# Nanobody substitutions at the surface of yeast RAM2

RAM2 is the alpha subunit shared by protein farnesyltransferase and geranylgeranyltransferase type-1 in Saccharomyces cerevisiae. The site considered here is a mostly helical surface with an adjoining loop, mixing charged and nonpolar side chains.

Target sequence: MEEYDYSDVKPLPIETDLQDELCRIMYTEDYKRLMGLARALISLNELSPRALQLTAEIIDVAPAFYTIWNYRFNIVRHMMSESEDTVLYLNKELDWLDEVTLNNPKNYQIWSYRQSLLKLHPSPSFKRELPILKLMIDDDSKNYHVWSYRKWCCLFFSDFQHELAYASDLIETDIYNNSAWTHRMFYWVNAKDVISKVELADELQFIMDKIQLVPQNISPWTYLRGFQELFHDRLQWDSKVVDFATTFIGDVLSLPIGSPEDLPEIESSYALEFLAYHWGADPCTRDNAVKAYSLLAIKYDPIRKNLWHHKINNLN

Starting nanobody (VHH, 124 residues): QVQLVESGGGMVQPGGSLRLSCAASGFIFSIYAMSWVRRAPGKGPEWVSTISGSGGSTSYADSVKGRFTISRDNAKNTLYLQMNSLKPEDTALYYCARDLTYYYDSSGTEFDYWGQGTQVTVSS

Predicted complex (target, then binder):
Amino acid sequence: MEEYDYSDVKPLPIETDLQDELCRIMYTEDYKRLMGLARALISLNELSPRALQLTAEIIDVAPAFYTIWNYRFNIVRHMMSESEDTVLYLNKELDWLDEVTLNNPKNYQIWSYRQSLLKLHPSPSFKRELPILKLMIDDDSKNYHVWSYRKWCCLFFSDFQHELAYASDLIETDIYNNSAWTHRMFYWVNAKDVISKVELADELQFIMDKIQLVPQNISPWTYLRGFQELFHDRLQWDSKVVDFATTFIGDVLSLPIGSPEDLPEIESSYALEFLAYHWGADPCTRDNAVKAYSLLAIKYDPIRKNLWHHKINNLN
Amino acid sequence: QVQLVESGGGMVQPGGSLRLSCAASGFIFSIYAMSWVRRAPGKGPEWVSTISGSGGSTSYADSVKGRFTISRDNAKNTLYLQMNSLKPEDTALYYCARDLTYYYDSSGTEFDYWGQGTQVTVSS
Repeated sequence: MEEYDYSDVKPLPIETDLQDELCRIMYTEDYKRLMGLARALISLNELSPRALQLTAEIIDVAPAFYTIWNYRFNIVRHMMSESEDTVLYLNKELDWLDEVTLNNPKNYQIWSYRQSLLKLHPSPSFKRELPILKLMIDDDSKNYHVWSYRKWCCLFFSDFQHELAYASDLIETDIYNNSAWTHRMFYWVNAKDVISKVELADELQFIMDKIQLVPQNISPWTYLRGFQELFHDRLQWDSKVVDFATTFIGDVLSLPIGSPEDLPEIESSYALEFLAYHWGADPCTRDNAVKAYSLLAIKYDPIRKNLWHHKINNLN
Repeated sequence: QVQLVESGGGMVQPGGSLRLSCAASGFIFSIYAMSWVRRAPGKGPEWVSTISGSGGSTSYADSVKGRFTISRDNAKNTLYLQMNSLKPEDTALYYCARDLTYYYDSSGTEFDYWGQGTQVTVSS
């Protein structure tokens, strides 16, 4: 960390209101000096190496302060325009941001700033983003901000080359990881203009294989339903998926609806939900849908019984 | 600033051993895969070995498998190459490189920073 001389700068004081007063109670004299210098340099519109360093010090102690991130971006944009090697300059900024990211993995401003840097970069690289993305997902595989940034990168670079394999690897590691299933759907929606019949058949087999491993896992059932809804015109799966889902509920639909203790256990309540949804779309199978929702309400998912009753009412 | 500084090169007889080191600074060493690349006299660069950021995954060129061992110490920000059973054809300038190609991109190599290199000479 470089030491700079600010003796020519008169710090501007914090103006008092209720929120500012509470913040001042919590902060040291060093923090008040840093913020006073920052307000002074912002008012002077000083875009200098010492101003850049000052923003780094403030981000270290107050990483959610939007005004400082915006000021830093303005400094970086100015100084890169004067640099002989713009690519090197912005790559150094990204390396610095990696360090800030490790210390603040859930801070929204970091990822927004990173997007702004890539948009400014004359030669941005998705490969350069992958190390920090992998580290952050390995640390927390459900971090919404990191997944959102990865999706943004795929779209920004128009590069989905590795995303199906990546989602597959994460599902192999943790079949319950809903973020990985959601990213797999993101791939199919965005990566290709045309999806072949072979690819769709392979995807159905992948979904069925994962359901067979853990039938009471909601993620692949929700994924299967979403996939059918999005690609219905290109899928001829109806009888195959109905037959498959039926194997997880036994003969429960052939039994009279009595008390819960008279009904057998089933391998998957989500299979029953999937079938109810499927049958509810066709007047010819509506009675089967009503029975499936009734069984969910009575025994197989009674915590959500009001949802199932609502579904039944909508069928009429 | 990213810096990679190689050391440990020298002259050795065939069959000898050397241990190369690479001191890294200016970036979070542990999140990047690292590679050794060598350049023999009059030849282009040749990839030698790669190690993952954690150190859990390694790979080697066929020409060095079983003789060279890549390792890293993330607490010291240092990459190593243990070279055993050295041959005259191992004579080269050896570079430490920060490797962007580790994850899912096996079709090409991309090194965004590398050092000045350390000379290894194997001669009888």

Numbering runs sequentially along each chain, without an antibody scheme. The structures and binding effects described may be plausible, but all are predicted and none is measured. Each mutant is built on and compared with the reference, the best design so far. The first reference is the starting nanobody, which has no reliable placement on RAM2.

## CDR3 and CDR2 at the helical surface

The nanobody substitutions p.Tyr102Thr and p.Thr109Pro leave the prediction essentially unchanged. They remove an aromatic ring and restrict the backbone in CDR3, but the placement stays uncertain, so there are no contacts to interpret. Neither is kept.

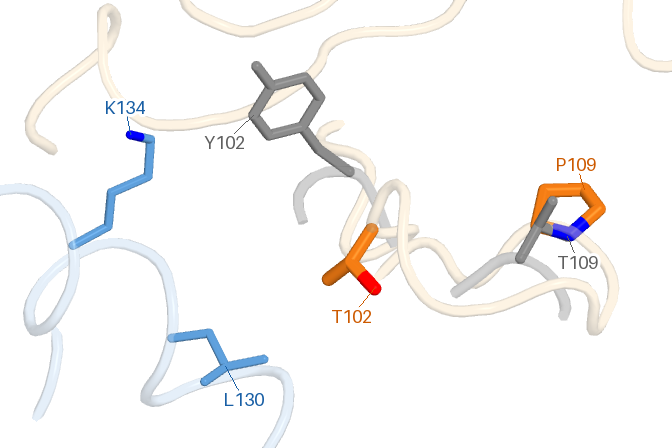
Substitutions p.Tyr102Thr and p.Thr109Pro with RAM2 Leu130 and Lys134, showing old side chains in gray, new ones in orange and target residues in blue. Throughout, dashed lines are the polar contacts of just the one model drawn; the description keeps to bonds found in a majority of the models.

Combining p.Ser54Arg, p.Tyr102Thr and p.Thr109Ser is neither favored nor disfavored by the calculation. Contacts can now be assigned: CDR2 Arg54 lies against RAM2 Leu135 and forms a salt bridge with Asp139, while nanobody Thr102 grazes target Lys134. They bring no net gain, and the starting design remains the reference.

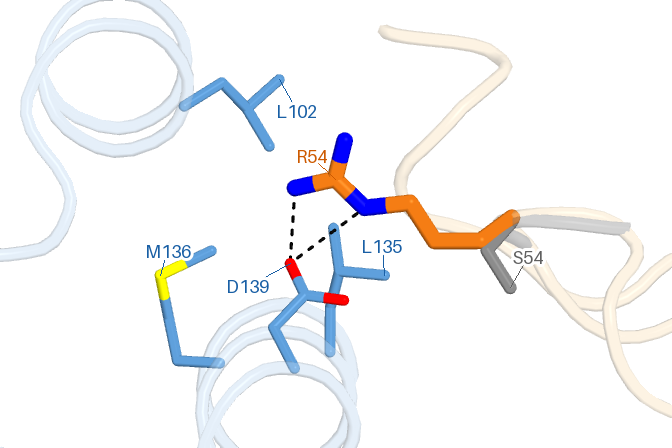
Substitution p.Ser54Arg near RAM2 Leu135 and Asp139, with the old binder laid onto the new pose.

With p.Tyr102Pro and p.Thr109Ser, the modelled interface improves. The previously unplaced CDR3 now rests Pro102 against RAM2 Lys127 and Leu130, a reasonable setting for a nonpolar ring. Nanobody Ser109 has no lasting contact, which suggests that proline matters more, although it is not tested alone. Both substitutions enter the reference.

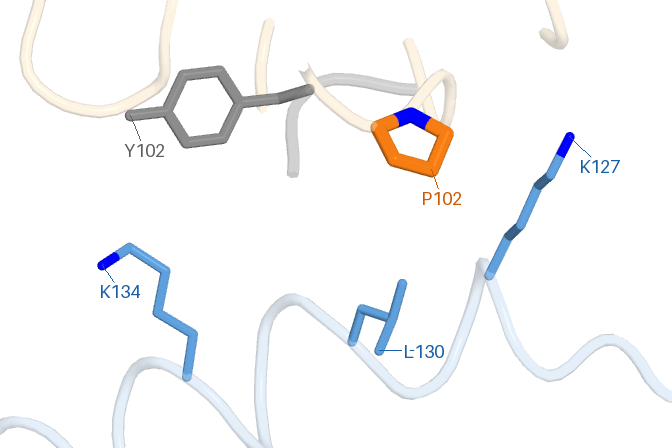
Substitution p.Tyr102Pro with RAM2 Lys127, Leu130 and Lys134.

The pair p.Pro102Thr and p.Tyr104Trp is slightly disfavored. Threonine keeps proline's contact with RAM2 Leu130 but loses Lys127. Tryptophan, like the tyrosine it replaces, meets target His162, and it also reaches Tyr166. The larger ring thus extends its contacts without benefiting the pair, and the reference stands.

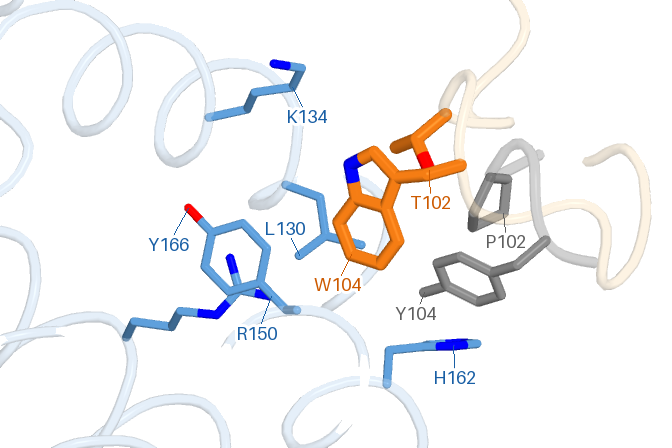
Substitutions p.Tyr104Trp and p.Pro102Thr near RAM2 Leu130, His162 and Tyr166, with the old binder overlaid on the new pose.

Together, p.Thr101Gly and p.Pro102Thr are expected to reduce affinity. The nanobody loses its reliable placement, even though its Thr101 has no persistent target contact in the reference. Since the previous mutant stays docked with Thr102, added loop flexibility from glycine is a possible cause. The pair is dropped.

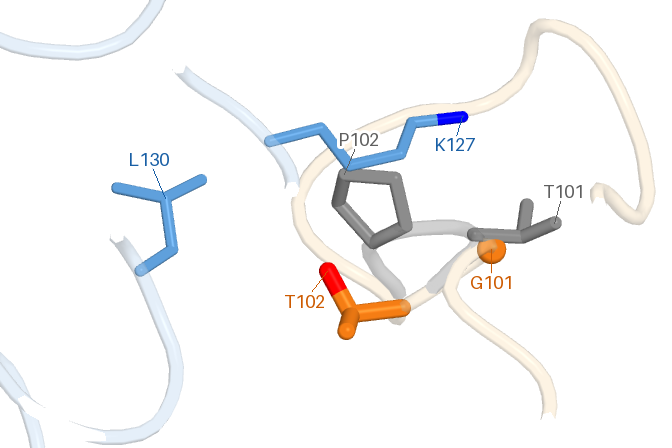
Substitutions p.Pro102Thr and p.Thr101Gly with RAM2 Lys127 and Leu130.

## CDR1 and the neighboring loops

The mutant carrying p.Ile28Leu, p.Tyr32Trp and p.Ser54Glu is strongly favored by the calculation and becomes the reference. In CDR1, Leu28 retains isoleucine's contacts with RAM2 Asp98 and Leu102 but leaves Glu99. Nanobody Trp32 gives up tyrosine's hydrogen bond to target Asp98 and covers Arg128 as well as Pro131, plausibly because a broad indole suits both arginine and proline surfaces. CDR2 Glu54 only brushes target Lys134.

Nanobody Phe27 and Ile31 also gain contacts with target Asp95 and Asp98, respectively. Meanwhile, nanobody Gln1 leaves target Lys92, and CDR3 Asp105 loses its salt bridge to target Lys127.

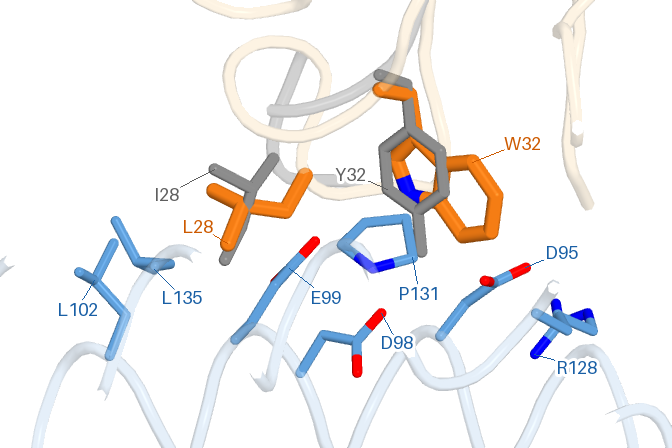
Substitutions p.Ile28Leu and p.Tyr32Trp among RAM2 Asp98, Leu102, Arg128 and Pro131.

Introducing p.Ser52Arg and p.Pro102Thr leaves expected affinity about the same. CDR2 position 52 stays unengaged with either side chain, and threonine takes over proline's contacts with RAM2 Lys127 and Leu130. Changes elsewhere may cancel out: the nanobody's N-terminus engages target Lys92, while its Glu110 loses a salt bridge to target Lys127. Neither substitution is retained.

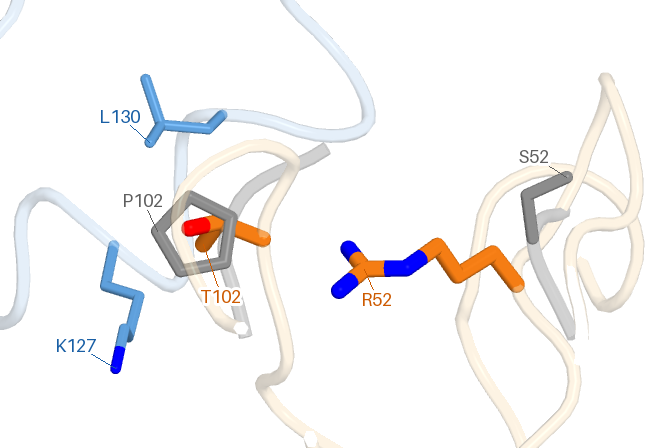
Substitutions p.Pro102Thr and p.Ser52Arg with RAM2 Lys127 and Leu130.

With p.Tyr103Lys and p.Ser106Ala, the modelled interface deteriorates. CDR3 position 103 exchanges aromatic packing against RAM2 Lys134 for a salt bridge with Asp169, while position 106 has no regular partner before or after. Nanobody Ile31 also loses target Asp98, and CDR2 Glu54 approaches the similarly charged target Asp138. The new salt bridge apparently fails to offset these costs, so the reference is unchanged.

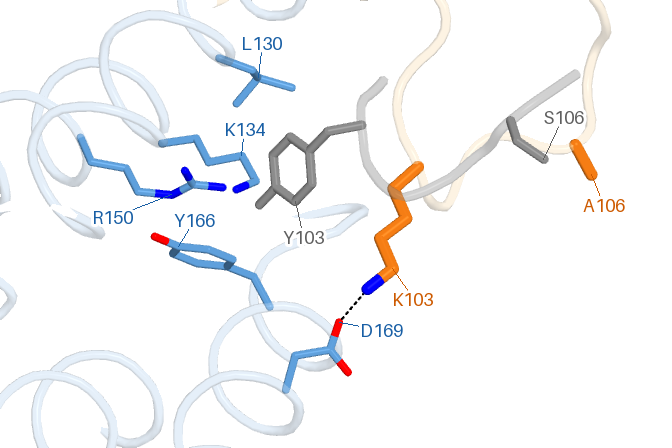
Substitutions p.Tyr103Lys and p.Ser106Ala with RAM2 Lys134, Tyr166 and Asp169.

The combination of p.Trp32Tyr, p.Glu54Ser and p.Pro102Thr is expected to reduce affinity sharply and is discarded. Nanobody Tyr32 recovers its hydrogen bond to RAM2 Asp98 but loses Arg128. The nanobody's Ser54 disengages, and its Thr102 only skims target Lys127 and Leu130. CDR1 Leu28 is still present, so it seems insufficient for the earlier gain. Tryptophan's packing is the likeliest missing feature, although positions 32 and 54 change together in both directions.

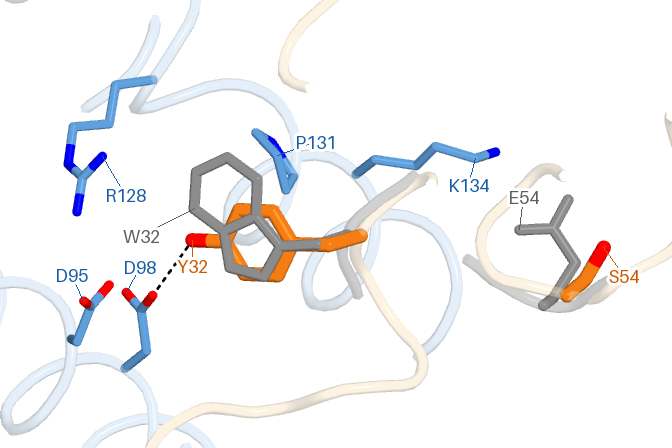
Substitutions p.Trp32Tyr and p.Glu54Ser with RAM2 Asp98, Arg128, Pro131 and Lys134.

The substitutions p.Pro102Asn and p.Ser106Glu are neutral in the calculation and are not carried forward. Asparagine holds RAM2 Leu130 but loses Lys127, and the new glutamate finds no stable partner. Nanobody Tyr104 may compensate, as it gains a backbone hydrogen bond with target His162 and contacts with Ala165 and Tyr166.

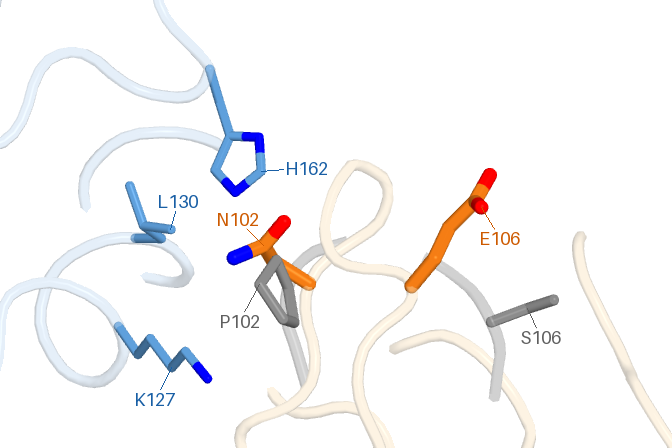
Substitutions p.Pro102Asn and p.Ser106Glu with RAM2 Lys127, Leu130 and His162.

Pairing p.Ser30Lys with p.Tyr103Lys makes little difference to predicted affinity, and the reference stays. CDR1 Lys30 reaches RAM2 Leu102, which serine does not, while CDR3 Lys103 again trades target Lys134 for a salt bridge with Asp169. Extra packing, including nanobody Leu28 against target Glu99, may explain why this mutant fares better than the earlier one with Lys103.

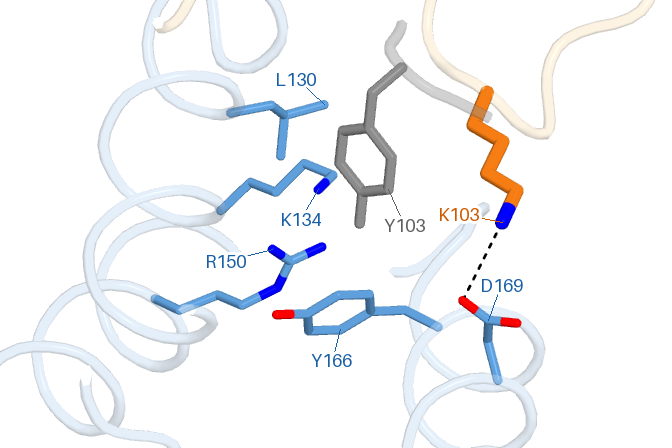
Substitution p.Tyr103Lys with RAM2 Lys134, Tyr166 and Asp169.

## The charged base of CDR3

On its own, p.Arg98Lys is slightly favored and joins the reference. Both side chains form a salt bridge with RAM2 Asp95 while lying near the positive Arg128. Lysine's smaller charged group may fit that setting more easily, but the contacts do not explain the gain: nanobody Ile31 loses target Asp98, and nanobody Asp112 nears the negative target Asp95.

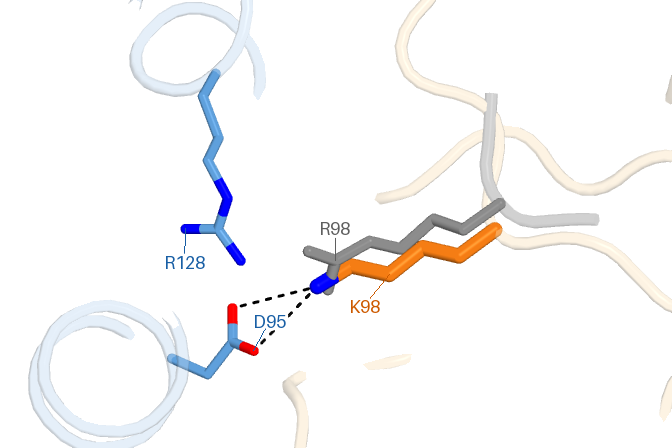
Substitution p.Arg98Lys beside RAM2 Asp95 and Arg128.

The mutant with p.Ser35Ala, p.Lys98Arg and p.Ser106Ala is probably disfavored and is set aside. Neither alanine position engages RAM2 before or after, and arginine preserves the bridge to target Asp95. Nanobody Tyr113 gains a hydrogen bond to target Arg128, but nanobody Phe27 and Leu100 lose their packing against Asp95 and Arg128, respectively. This is consistent with a mild preference for lysine.

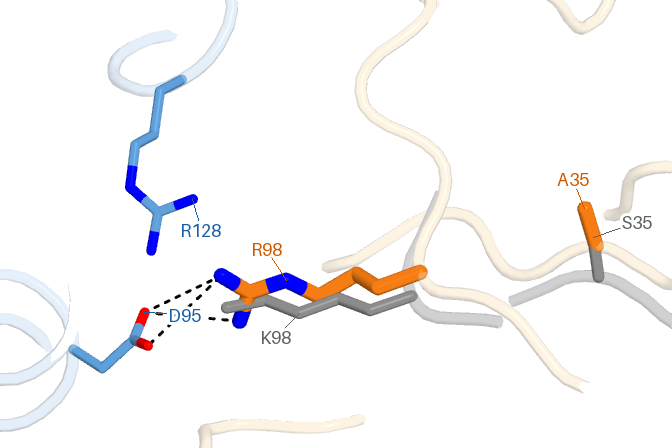
Substitutions p.Lys98Arg and p.Ser35Ala with RAM2 Asp95 and Arg128.

## Packing around RAM2 Leu130 and Pro131

The single substitution p.Pro102Trp is expected to enhance affinity and is carried forward. Proline rests against RAM2 Lys127 and Leu130, whereas tryptophan makes no consistent target contact. Its neighbors gain instead: nanobody Thr101 meets target Lys127, nanobody Tyr103 reaches target Pro131, and CDR1 Ile31 returns to target Asp98. The benefit therefore appears indirect, perhaps through a different CDR3 shape.

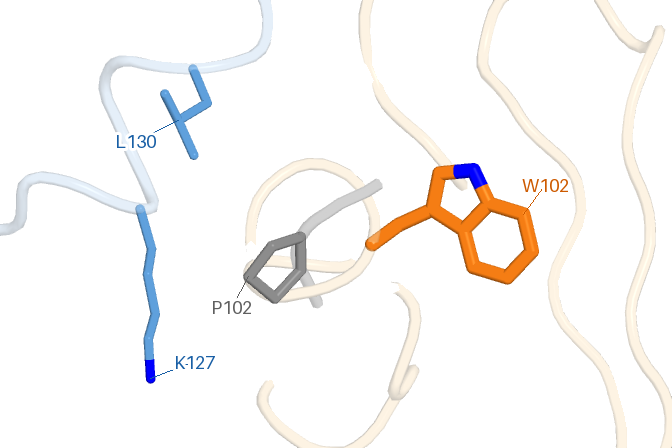
Substitution p.Pro102Trp with RAM2 Lys127 and Leu130.

With p.Trp32Glu and p.Tyr104Asp, the modelled interface deteriorates severely. In the reference, CDR1 Trp32 covers RAM2 Arg128 and Pro131. CDR3 Tyr104 nestles among target Lys127, Leu130, Asp159 and His162, with hydrogen bonds to Asp159 and Gln161 and a backbone hydrogen bond with His162. The mutant cannot be placed reliably and is dropped. Small acids apparently cannot replace both rings, despite the positive target residues nearby.

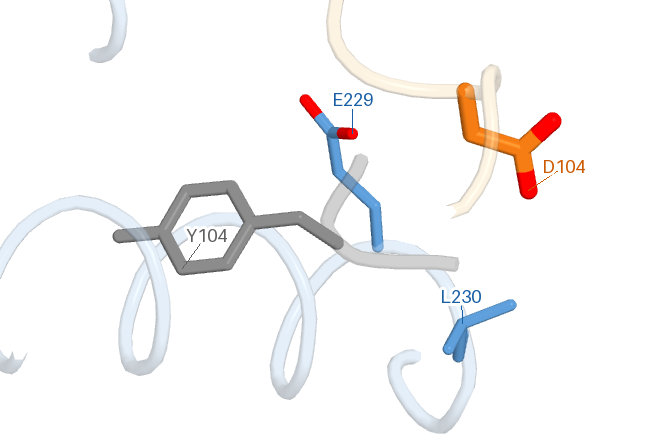
Substitution p.Tyr104Asp with RAM2 Glu229 and Leu230, with the old binder superimposed on the new pose.

The pair p.Ile31Met and p.Tyr103Val is heavily disfavored, leaving the reference in place. Methionine retains isoleucine's contacts with RAM2 Asp98, Pro131, Ile132 and Leu135. Valine scarcely reaches target Leu130, where tyrosine spans Leu130, Pro131 and Lys134. Nanobody Thr101 and Tyr104 also lose target Lys127 and Asp159, respectively. Removing the ring probably unsettles CDR3, though a cost from methionine cannot be excluded.

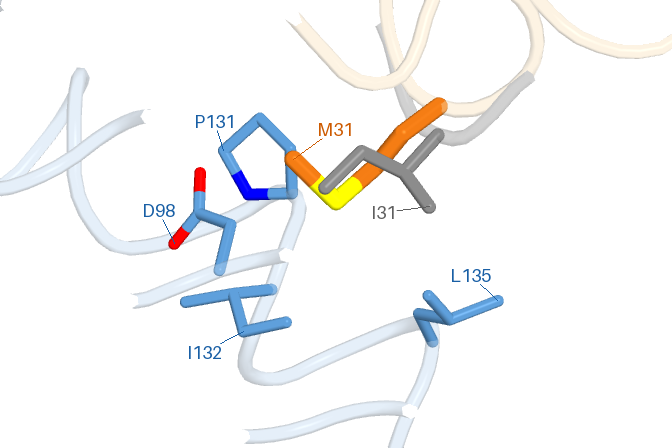
Substitution p.Ile31Met among RAM2 Asp98, Pro131, Ile132 and Leu135.

## The whole interface

The best design carries p.Ile28Leu, p.Tyr32Trp, p.Ser54Glu, p.Arg98Lys, p.Tyr102Trp and p.Thr109Ser. The calculation favors it greatly over the starting nanobody and places it with confidence.

Final sequence: QVQLVESGGGMVQPGGSLRLSCAASGFLFSIWAMSWVRRAPGKGPEWVSTISGEGGSTSYADSVKGRFTISRDNAKNTLYLQMNSLKPEDTALYYCAKDLTWYYDSSGSEFDYWGQGTQVTVSS

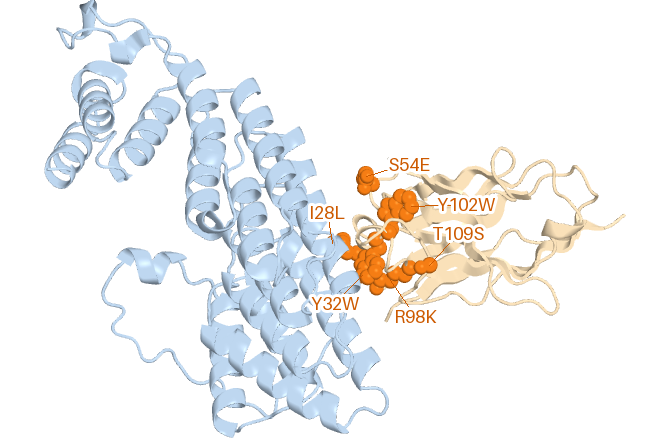
The final complex, with RAM2 in pale blue, the nanobody in pale orange and side chains that differ from the start as orange spheres.

The predictions favor broad nonpolar and aromatic coverage of this site. In CDR1, that means Phe27 against target Asp95, aliphatic Leu28 and Ile31 toward target Leu102 and Leu135, and Trp32 over target Arg128 and Pro131. In CDR3, Leu100 and Thr101 lie along target Lys127, Tyr103 spans the helix around target Pro131, and Tyr104 combines packing with hydrogen bonds to the target loop. Nanobody position 102 accepts several side chains, with tryptophan favored apparently for its effect on its neighbors.

Matched charges complete the modelled interface: nanobody Lys98 pairs with target Asp95, and nanobody Glu110 and Asp112 with target Lys127 and Arg128. Judging from combined substitutions, the predictions discourage acids at nanobody positions 32 and 104, a small side chain at 103 and glycine at 101. They give no reason to trade aromatic packing for an extra salt bridge or hydrogen bond.